Substitutions in a nanobody designed against a Pseudomonas DUF1652 domain-containing protein

The target is a DUF1652 domain-containing protein from Pseudomonas.

Target sequence: MISHLELRHIIEAAFLPMKCICHISADNSMTVQLLDADTREELTVTGIDASTLCTAHAIANFVAELKEEARARHASASPMCRQA

Starting nanobody, numbered sequentially along the chain: QVQLVESGGGSVQAGGSLRLSCAASGNTSGISSVGWFRQAPGKEREGVAALLTIFDRTYYADSVKGRFTVSLDNAKNTVYLQMNSLKPEDTALYYCAAAKGLSTRRKFKVDYYDYWGQGTQVTVSA

In silico complex, binder last:
């Protein structure tokens, strides 16, 4: 079982080169903040149960979900034909 | 340990409306998703609506889009399903479900959800 400090480091590293700020409370409640290259906030999510992130597979899936949500929010602000 | 209790089911004529409630109790912290499912006699349980609470996003099955609306009352730990323009084919046992994992693609999959209510019957007559 990994510590909260270790989990935070793993998650923050998994988002590189995107900057990620991760906070985990004593009650396992987790907040993740993703920032773009201009230090503009892309996404902040709260109320994540850190205990569900106990395997490499679970962490990878979680990271993919947040990246996709961040991409979706960015896409809703842009014309569809200009999407990368 | 999460307990879910549905209410608000009943009988209504086609074109009518009902609002279902799903009250959550127990250790509700960390719930990422709430889904509404239904099961008609002789059919498999199917996803109808989902709320990914973590992202504040709602999703609907094609058969109910524009007629059903899911919403959340955080103060009451209660999720609602407002069902308008009801049709006889909406007749089913409706279930509320909750998950603590996070998966957008599995939002309508029964095995994604960790906690289930016992269901409330909705009957729509022609």
């Amino acid at each position: 079982m990994i510590s909260h400090l270790e989990l935070r480091h793993i998650i923050e590293a998994a988002f590189l080169p995107m900057k990620c700020i991760c906070h985990i409370s004593a009650d396992n409640s987790m907040t993740v903040q993703l920032l773009d290259a201009d230090t503009r906030e892309e996404l902040t999510v709260t109320g994540i149960d850190a205990s569900t992130l106990c395997t490499a597979h679970a962490i990878a899936n979680f990271v993919a979900e947040l990246k996709e949500e961040a991409r979706a929010r960015h896409a809703s602000a842009s014309p569809m034909c200009r999407q990368a | 340990q999460v307990q879910l209790v549905e209410s608000g089911g009943g009988s209504v004529q086609a074109g009518g409306s009902l609002r279902l409630s799903c009250a959550a109790s127990g250790n509700t912290s960390g719930i990422s998703s709430v889904g509404w499912f239904r099961q008609a006699p002789g059919k498999e349980r199917e996803g109808v609506a989902a709320l990914l609470t973590i992202f504040d996003r709602t999703y609907y099955a094609d058969s109910v889009k524009g007629r059903f609306t899911v919403s959340l009352d955080n103060a009451k730990n209660t999720v609602y399903l407002q069902m308008n323009s009801l049709k006889p084919e909406d007749t089913a046992l409706y279930y509320c479900a909750a998950a603590k994992g996070l998966s957008t693609r599995r939002k309508f999959k029964v095995d994604y959800y960790d906690y289930w209510g016992q269901g409330t019957q909705v009957t729509v007559s022609a």

All structures and outcomes here are computed predictions, and none is confirmed by experiment.

What does G101R/S103T do in the nanobody's CDR3, where Gly101 grazes target Thr52 and Ser103 grazes target Glu65?

Result: The modelled interface deteriorates sharply, and the mutant has no reliable placement on the target. The loop may not tolerate the added bulk or charge. The starting design remains the parent sequence.

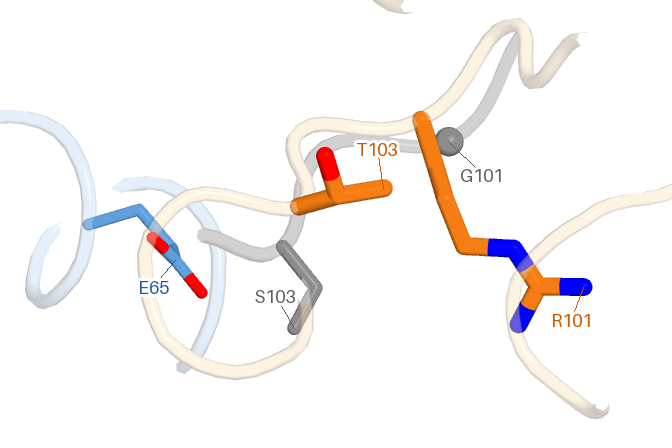
G101R/S103T near target Glu65, with old side chains gray, new ones orange and target residues blue. Dashes in these pictures mark polar contacts in a single prediction; the description keeps to bonds found in a majority of the models.

In CDR1, Gly30 brushes target Gly47 and Asp49. In CDR2, Arg57 lies against target Glu69 in a salt bridge, close to the target's like-charged Arg73. How does G30E/R57Y fare?

Result: It gives a large predicted loss, with no dependable binding mode. Tyrosine cannot keep the salt bridge, and the new glutamate may repel target Asp49.

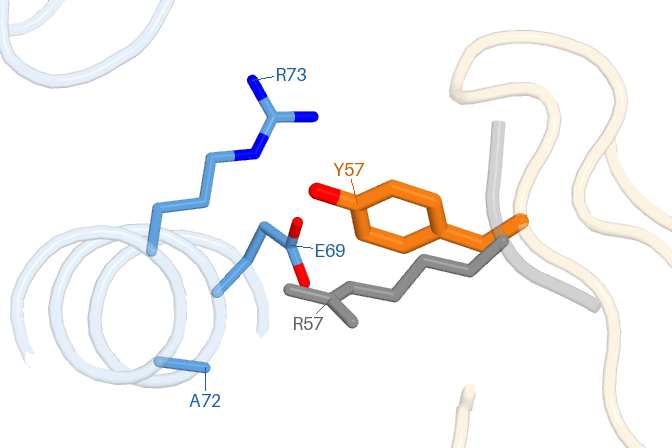
R57Y overlaid on the parent pose, by target Glu69, Ala72 and Arg73.

CDR2's Phe55 rests on target Val45, Leu66 and Glu69 and makes a backbone hydrogen bond to Arg73, while CDR3's Arg105 skims target Glu65. What follows from F55N/R57Y/R105K, which also replaces the salt-bridging Arg57?

Result: This mutant is far inferior by the score and cannot be placed with confidence. Losing both nonpolar packing and a charge pair is the likely cause.

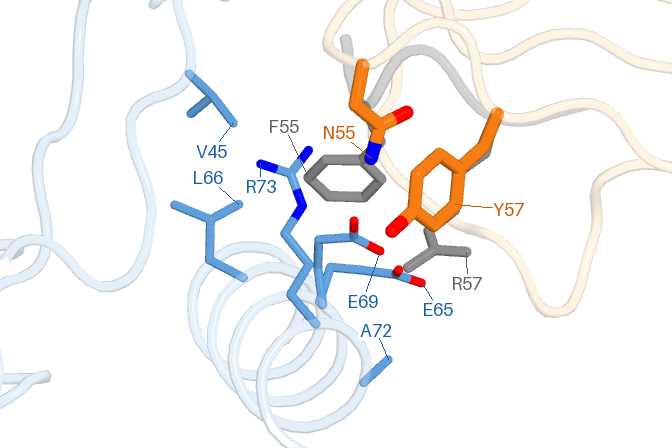
F55N/R57Y overlaid on the parent pose, by target Val45, Leu66, Glu69 and Arg73.

What if G30F/R57T puts a ring beside target Gly47 and Asp49 and shortens the partner of target Glu69?

Result: The pair is predicted to be strongly deleterious, leaving the complex uncertain. Threonine has no charge to offer Glu69, and phenylalanine may not fit where glycine does.

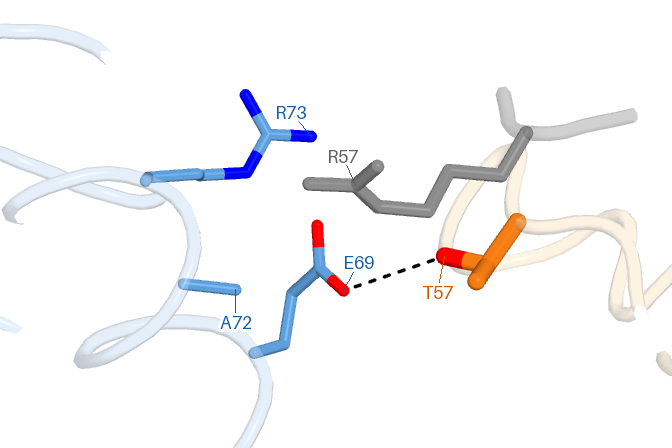
R57T with target Glu69, Ala72 and Arg73.

CDR2's Ile54 sits against target Ile48. How does I54W/F55H/R105H do, changing it along with Phe55 on target Val45 and Leu66, and Arg105 near target Glu65?

Result: A large predicted loss follows, with no settled pose. Tryptophan may be too bulky for this nonpolar patch, and histidine too polar.

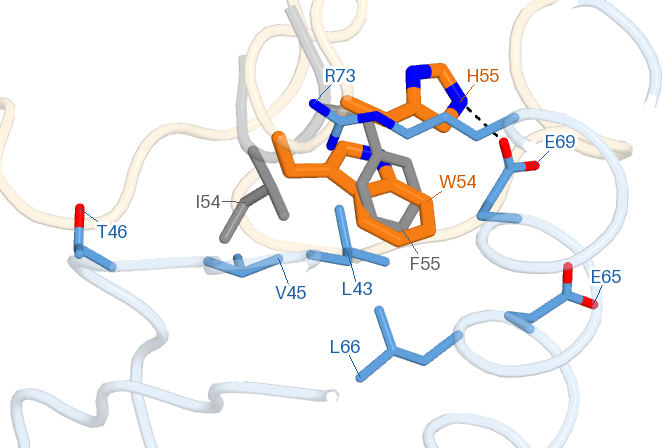
I54W/F55H with target Leu43, Val45, Leu66 and Glu69.

CDR1's Ser29 has no lasting target contact, and CDR3's Lys100 just reaches target Asp49 and Thr52. What comes of S29H/I54M/F55Y/K100H, which also alters the packing pair Ile54 and Phe55?

Result: The modelled interface deteriorates greatly, and no clear arrangement emerges. Burying a tyrosine hydroxyl could be costly, though any of the four substitutions may contribute.

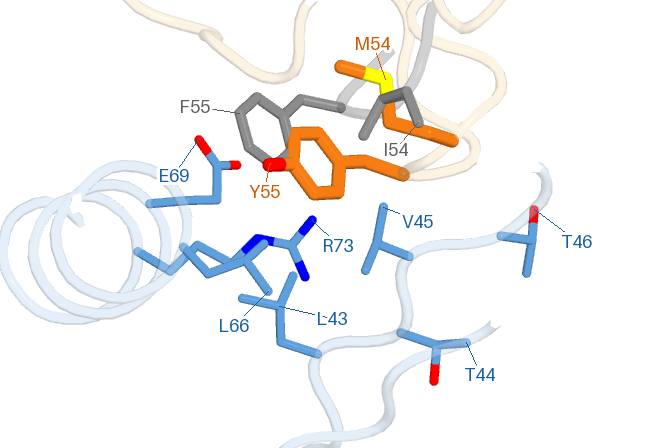
I54M/F55Y with target Val45, Leu66, Glu69 and Arg73.

CDR3's Leu102 leans on Phe62 and Glu65 in a target helix. What happens with R57N/K100N/L102Y/S103H, which also changes the residues facing target Glu69, Asp49 and Glu65?

Result: The mutant is far inferior by the score, its position unresolved. Asparagine gives up the Glu69 salt bridge, and tyrosine may crowd the helix.

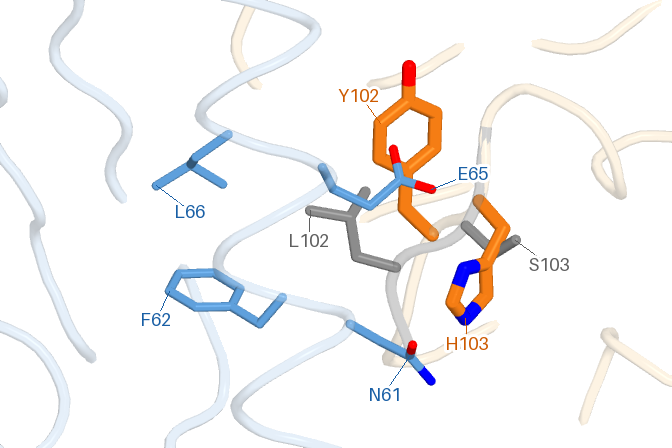
L102Y/S103H overlaid on the parent pose, by target Asn61, Phe62 and Glu65.

The nanobody's Gly30 and Lys100 only graze target Asp49 and its neighbours, as Arg105 does target Glu65. What is the effect of G30Y/K100L/R105Y?

Result: It is predicted to be strongly deleterious, with no trustworthy pose. Such light contacts explain little, but removing positive charges near acidic target residues may matter.

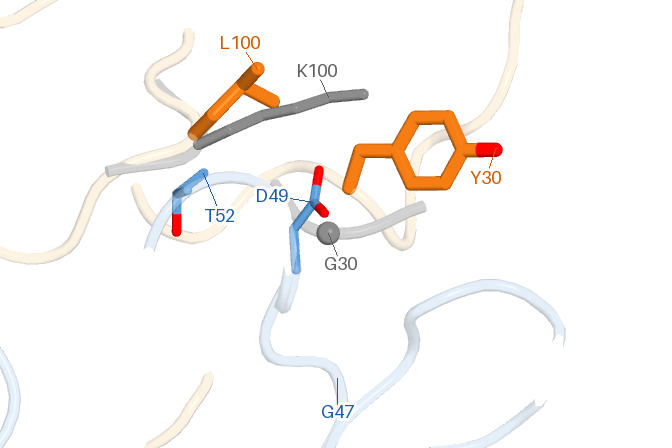
G30Y/K100L overlaid on the parent pose, by target Gly47, Asp49 and Thr52.

How does K100R/S103R fare, given Lys100's slight contact with target Asp49 and Thr52, and Ser103's with target Glu65?

Result: The modelled interface improves, and this mutant becomes the parent sequence. Arg100 forms a salt bridge with target Asp49 and Arg103 lies against target Asn61, although Leu102 loses its packing on target Phe62. Arginine's longer reach toward Asp49 plausibly helps, but neither substitution is tested alone.

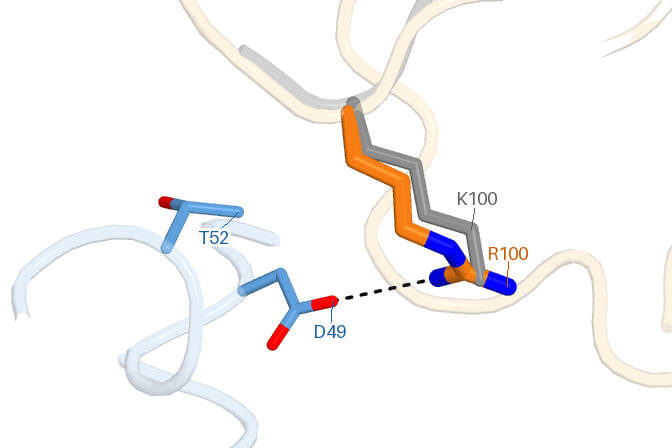
K100R with target Asp49 and Thr52.

What does R100L/R103Y/R105Y do to CDR3, whose arginines respectively pair with target Asp49, rest on Asn61, and brush Glu65 and Glu68?

Result: The predicted loss is large, and the nanobody has no convincing placement. This acidic surface probably favors a loop that keeps some positive charge.

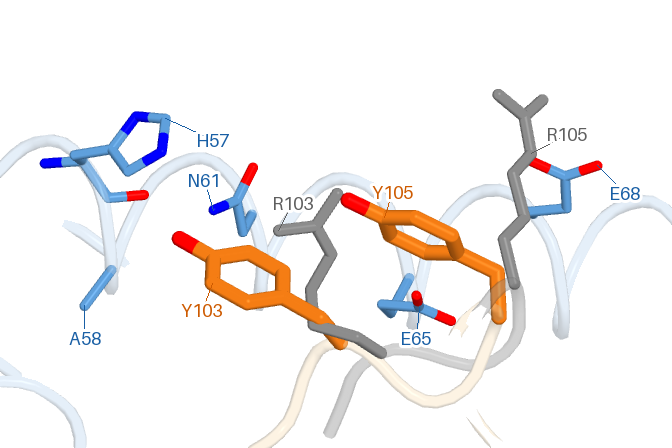
R103Y/R105Y overlaid on the parent pose, by target Asn61, Glu65 and Glu68.

The nanobody's Ser29 and Lys109, the latter in CDR3, lack stable target contacts, and Gly101 grazes target Thr52. What about S29R/G101E/K109T?

Result: A predicted gain makes this the parent sequence. Arg29 forms a salt bridge with Asp27 in a target loop, Glu101 settles against target Thr52, and Phe55 adds contact with target Glu65. Thr109 remains unengaged. The new contacts probably help, though their shares cannot be separated.

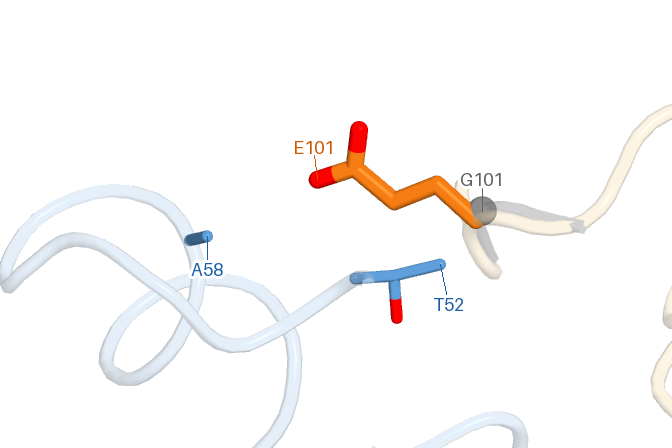
G101E with target Thr52 and Ala58.

Phe55 now covers target Val45, Glu65, Leu66 and Glu69, and Arg103 meets target Asn61. How does F55M/R103N compare?

Result: It is far inferior by the score. Met55 keeps the helix contacts and the backbone bond to target Arg73 but loses target Val45. Ile54 leaves target Ile48, and Asn103 only skims target Asn61 and Glu65. The ring may be needed to span the target's helix and strand.

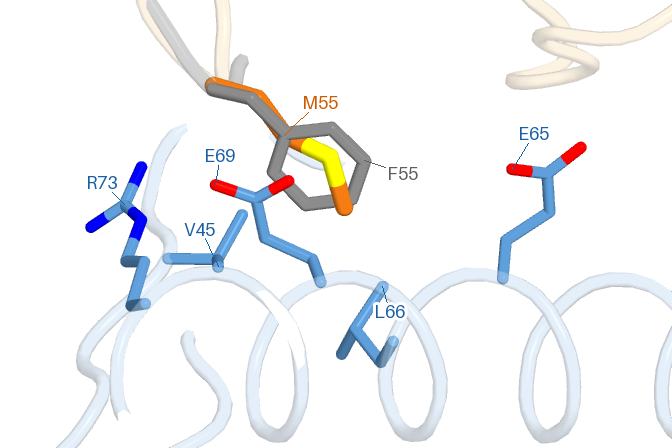
F55M with target Val45, Glu65, Leu66, Glu69 and Arg73.

What happens when R29L/F55Y/R57H/R103K replaces the partners of target Asp27, Val45, Glu69 and Asn61, respectively?

Result: The modelled interface deteriorates severely, leaving no well-defined complex. Two salt-bridging arginines are gone, and the hydroxyl at position 55 may again be unwelcome.

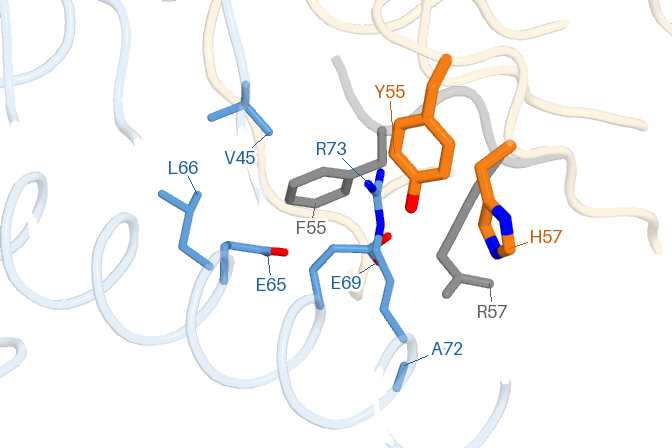
F55Y/R57H overlaid on the parent pose, by target Val45, Leu66, Glu69 and Arg73.

CDR2's Leu52, Thr53 and Asp56 make no persistent target contact, while Arg103 rests on target Asn61. What does L52N/T53L/D56G/R103S bring?

Result: It is predicted to be beneficial and becomes the parent sequence. The new CDR2 residues still make no steady contact, Ser103 grazes target Glu65, and Leu102 regains target Phe62. That recovered packing or a change in CDR2 shape may be responsible, and Arg103 appears dispensable.

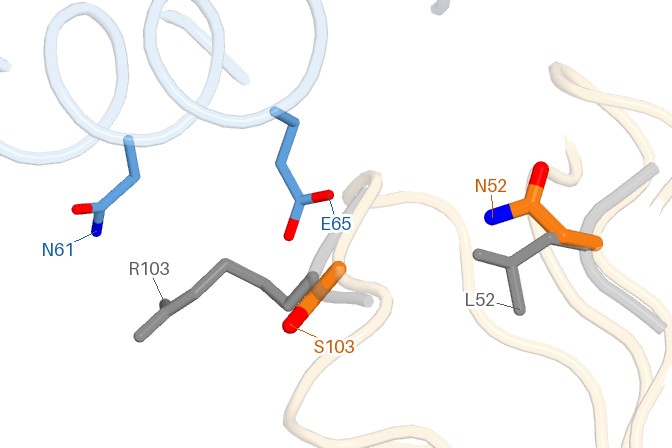
L52N/R103S with target Asn61 and Glu65.

How does G30Y/F55Q/L102K fare, replacing the glycine near target Gly47, the ring on target Val45 and Leu66, and the leucine on target Phe62?

Result: It brings a large predicted loss and an uncertain pose. Polar side chains probably suit neither nonpolar contact.

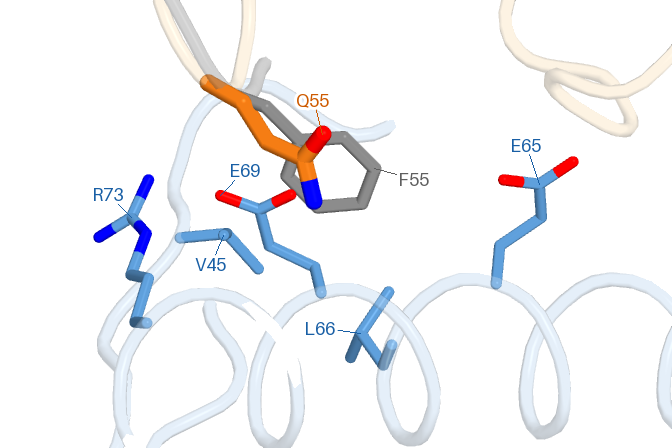
F55Q overlaid on the parent pose, by target Val45, Leu66 and Glu69.

Arg29 pairs with target Asp27, Gly30 brushes target Asp49, Phe55 covers target Val45 and Leu66, and Glu101 meets target Thr52. What follows from R29N/G30T/F55S/E101K?

Result: The set is predicted to be strongly deleterious, with no reliable docking. Losing the ring and a salt bridge could suffice, so the effect of the charge reversal at 101 is unclear.

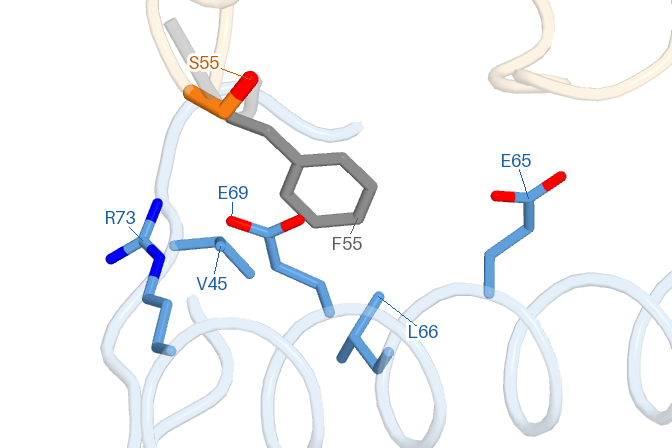
F55S overlaid on the parent pose, by target Val45, Leu66 and Glu69.

What does R29K/R57K do, given these arginines' salt bridges to target Asp27 and Glu69?

Result: It is predicted to be about neutral, and the parent sequence is kept. Both lysines retain the salt bridges, although Lys57 lacks arginine's packing against Glu69. Charge seems to matter more than shape here.

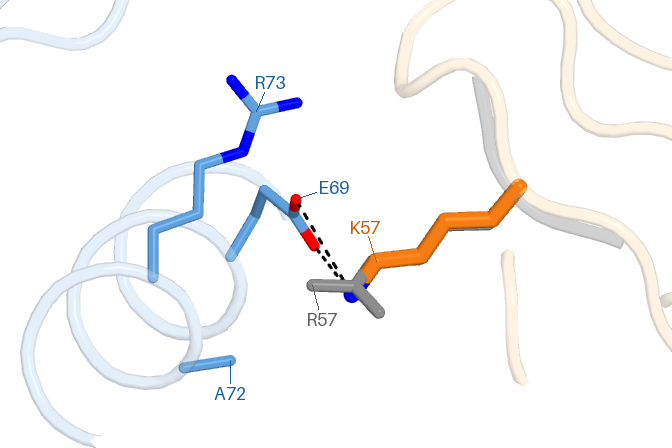
R57K with target Glu69, Ala72 and Arg73.

What is the outcome of G30L/F55N/R57T/L102T, at positions facing target Gly47, Val45, Glu69 and Phe62, respectively?

Result: The mutant is far inferior by the score and finds no definite position. The likely cost is the Glu69 salt bridge together with much of the nonpolar packing.

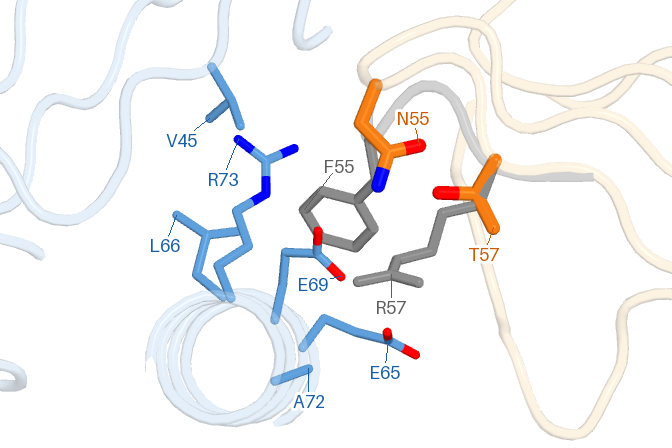
F55N/R57T overlaid on the parent pose, by target Val45, Leu66, Glu69 and Arg73.

The best design carries S29R/L52N/T53L/D56G/K100R/G101E/K109T, with position 103 back to serine. It is far superior to the start by the score, and its interface is confidently predicted.

Final sequence: QVQLVESGGGSVQAGGSLRLSCAASGNTRGISSVGWFRQAPGKEREGVAALNLIFGRTYYADSVKGRFTVSLDNAKNTVYLQMNSLKPEDTALYYCAAARELSTRRKFTVDYYDYWGQGTQVTVSA

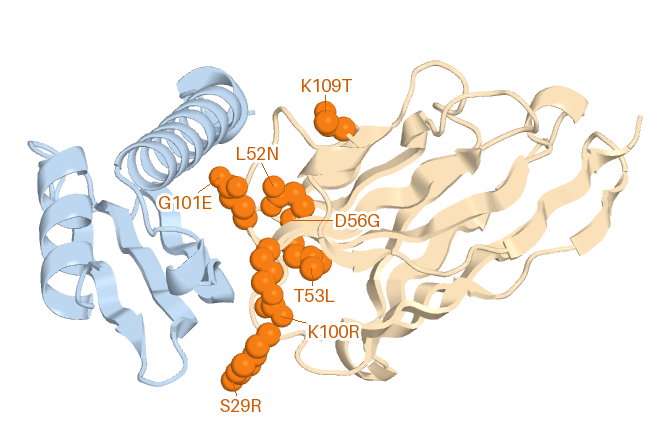
The whole final complex, with the target pale blue, the nanobody pale orange and side chains that differ from the start as orange spheres.

The predictions favor a nonpolar core on the binder: Ile54 on target Val45 and Ile48, Phe55 reaching from target Val45 to the helix around Leu66, and Leu102 on target Phe62 and Glu65. Beside these, Thr104 hydrogen-bonds to target Glu65 and Glu101 rests on target Thr52. Around the core they favor positive side chains at binder positions 29, 57 and 100, paired with target Asp27, Glu69 and Asp49. Lysine serves about as well as arginine at 29 and 57, whereas only arginine makes the modelled bridge at 100.

The predictions disfavor replacing the binder's Phe55, even with tyrosine or methionine, and removing the charge at 57 or 100. Every mutant that changes its Gly30, Ile54, Leu102 or Arg105, or puts a positive residue at 101, also shows a large predicted loss. These substitutions always come with others, so the role of each position remains an inference.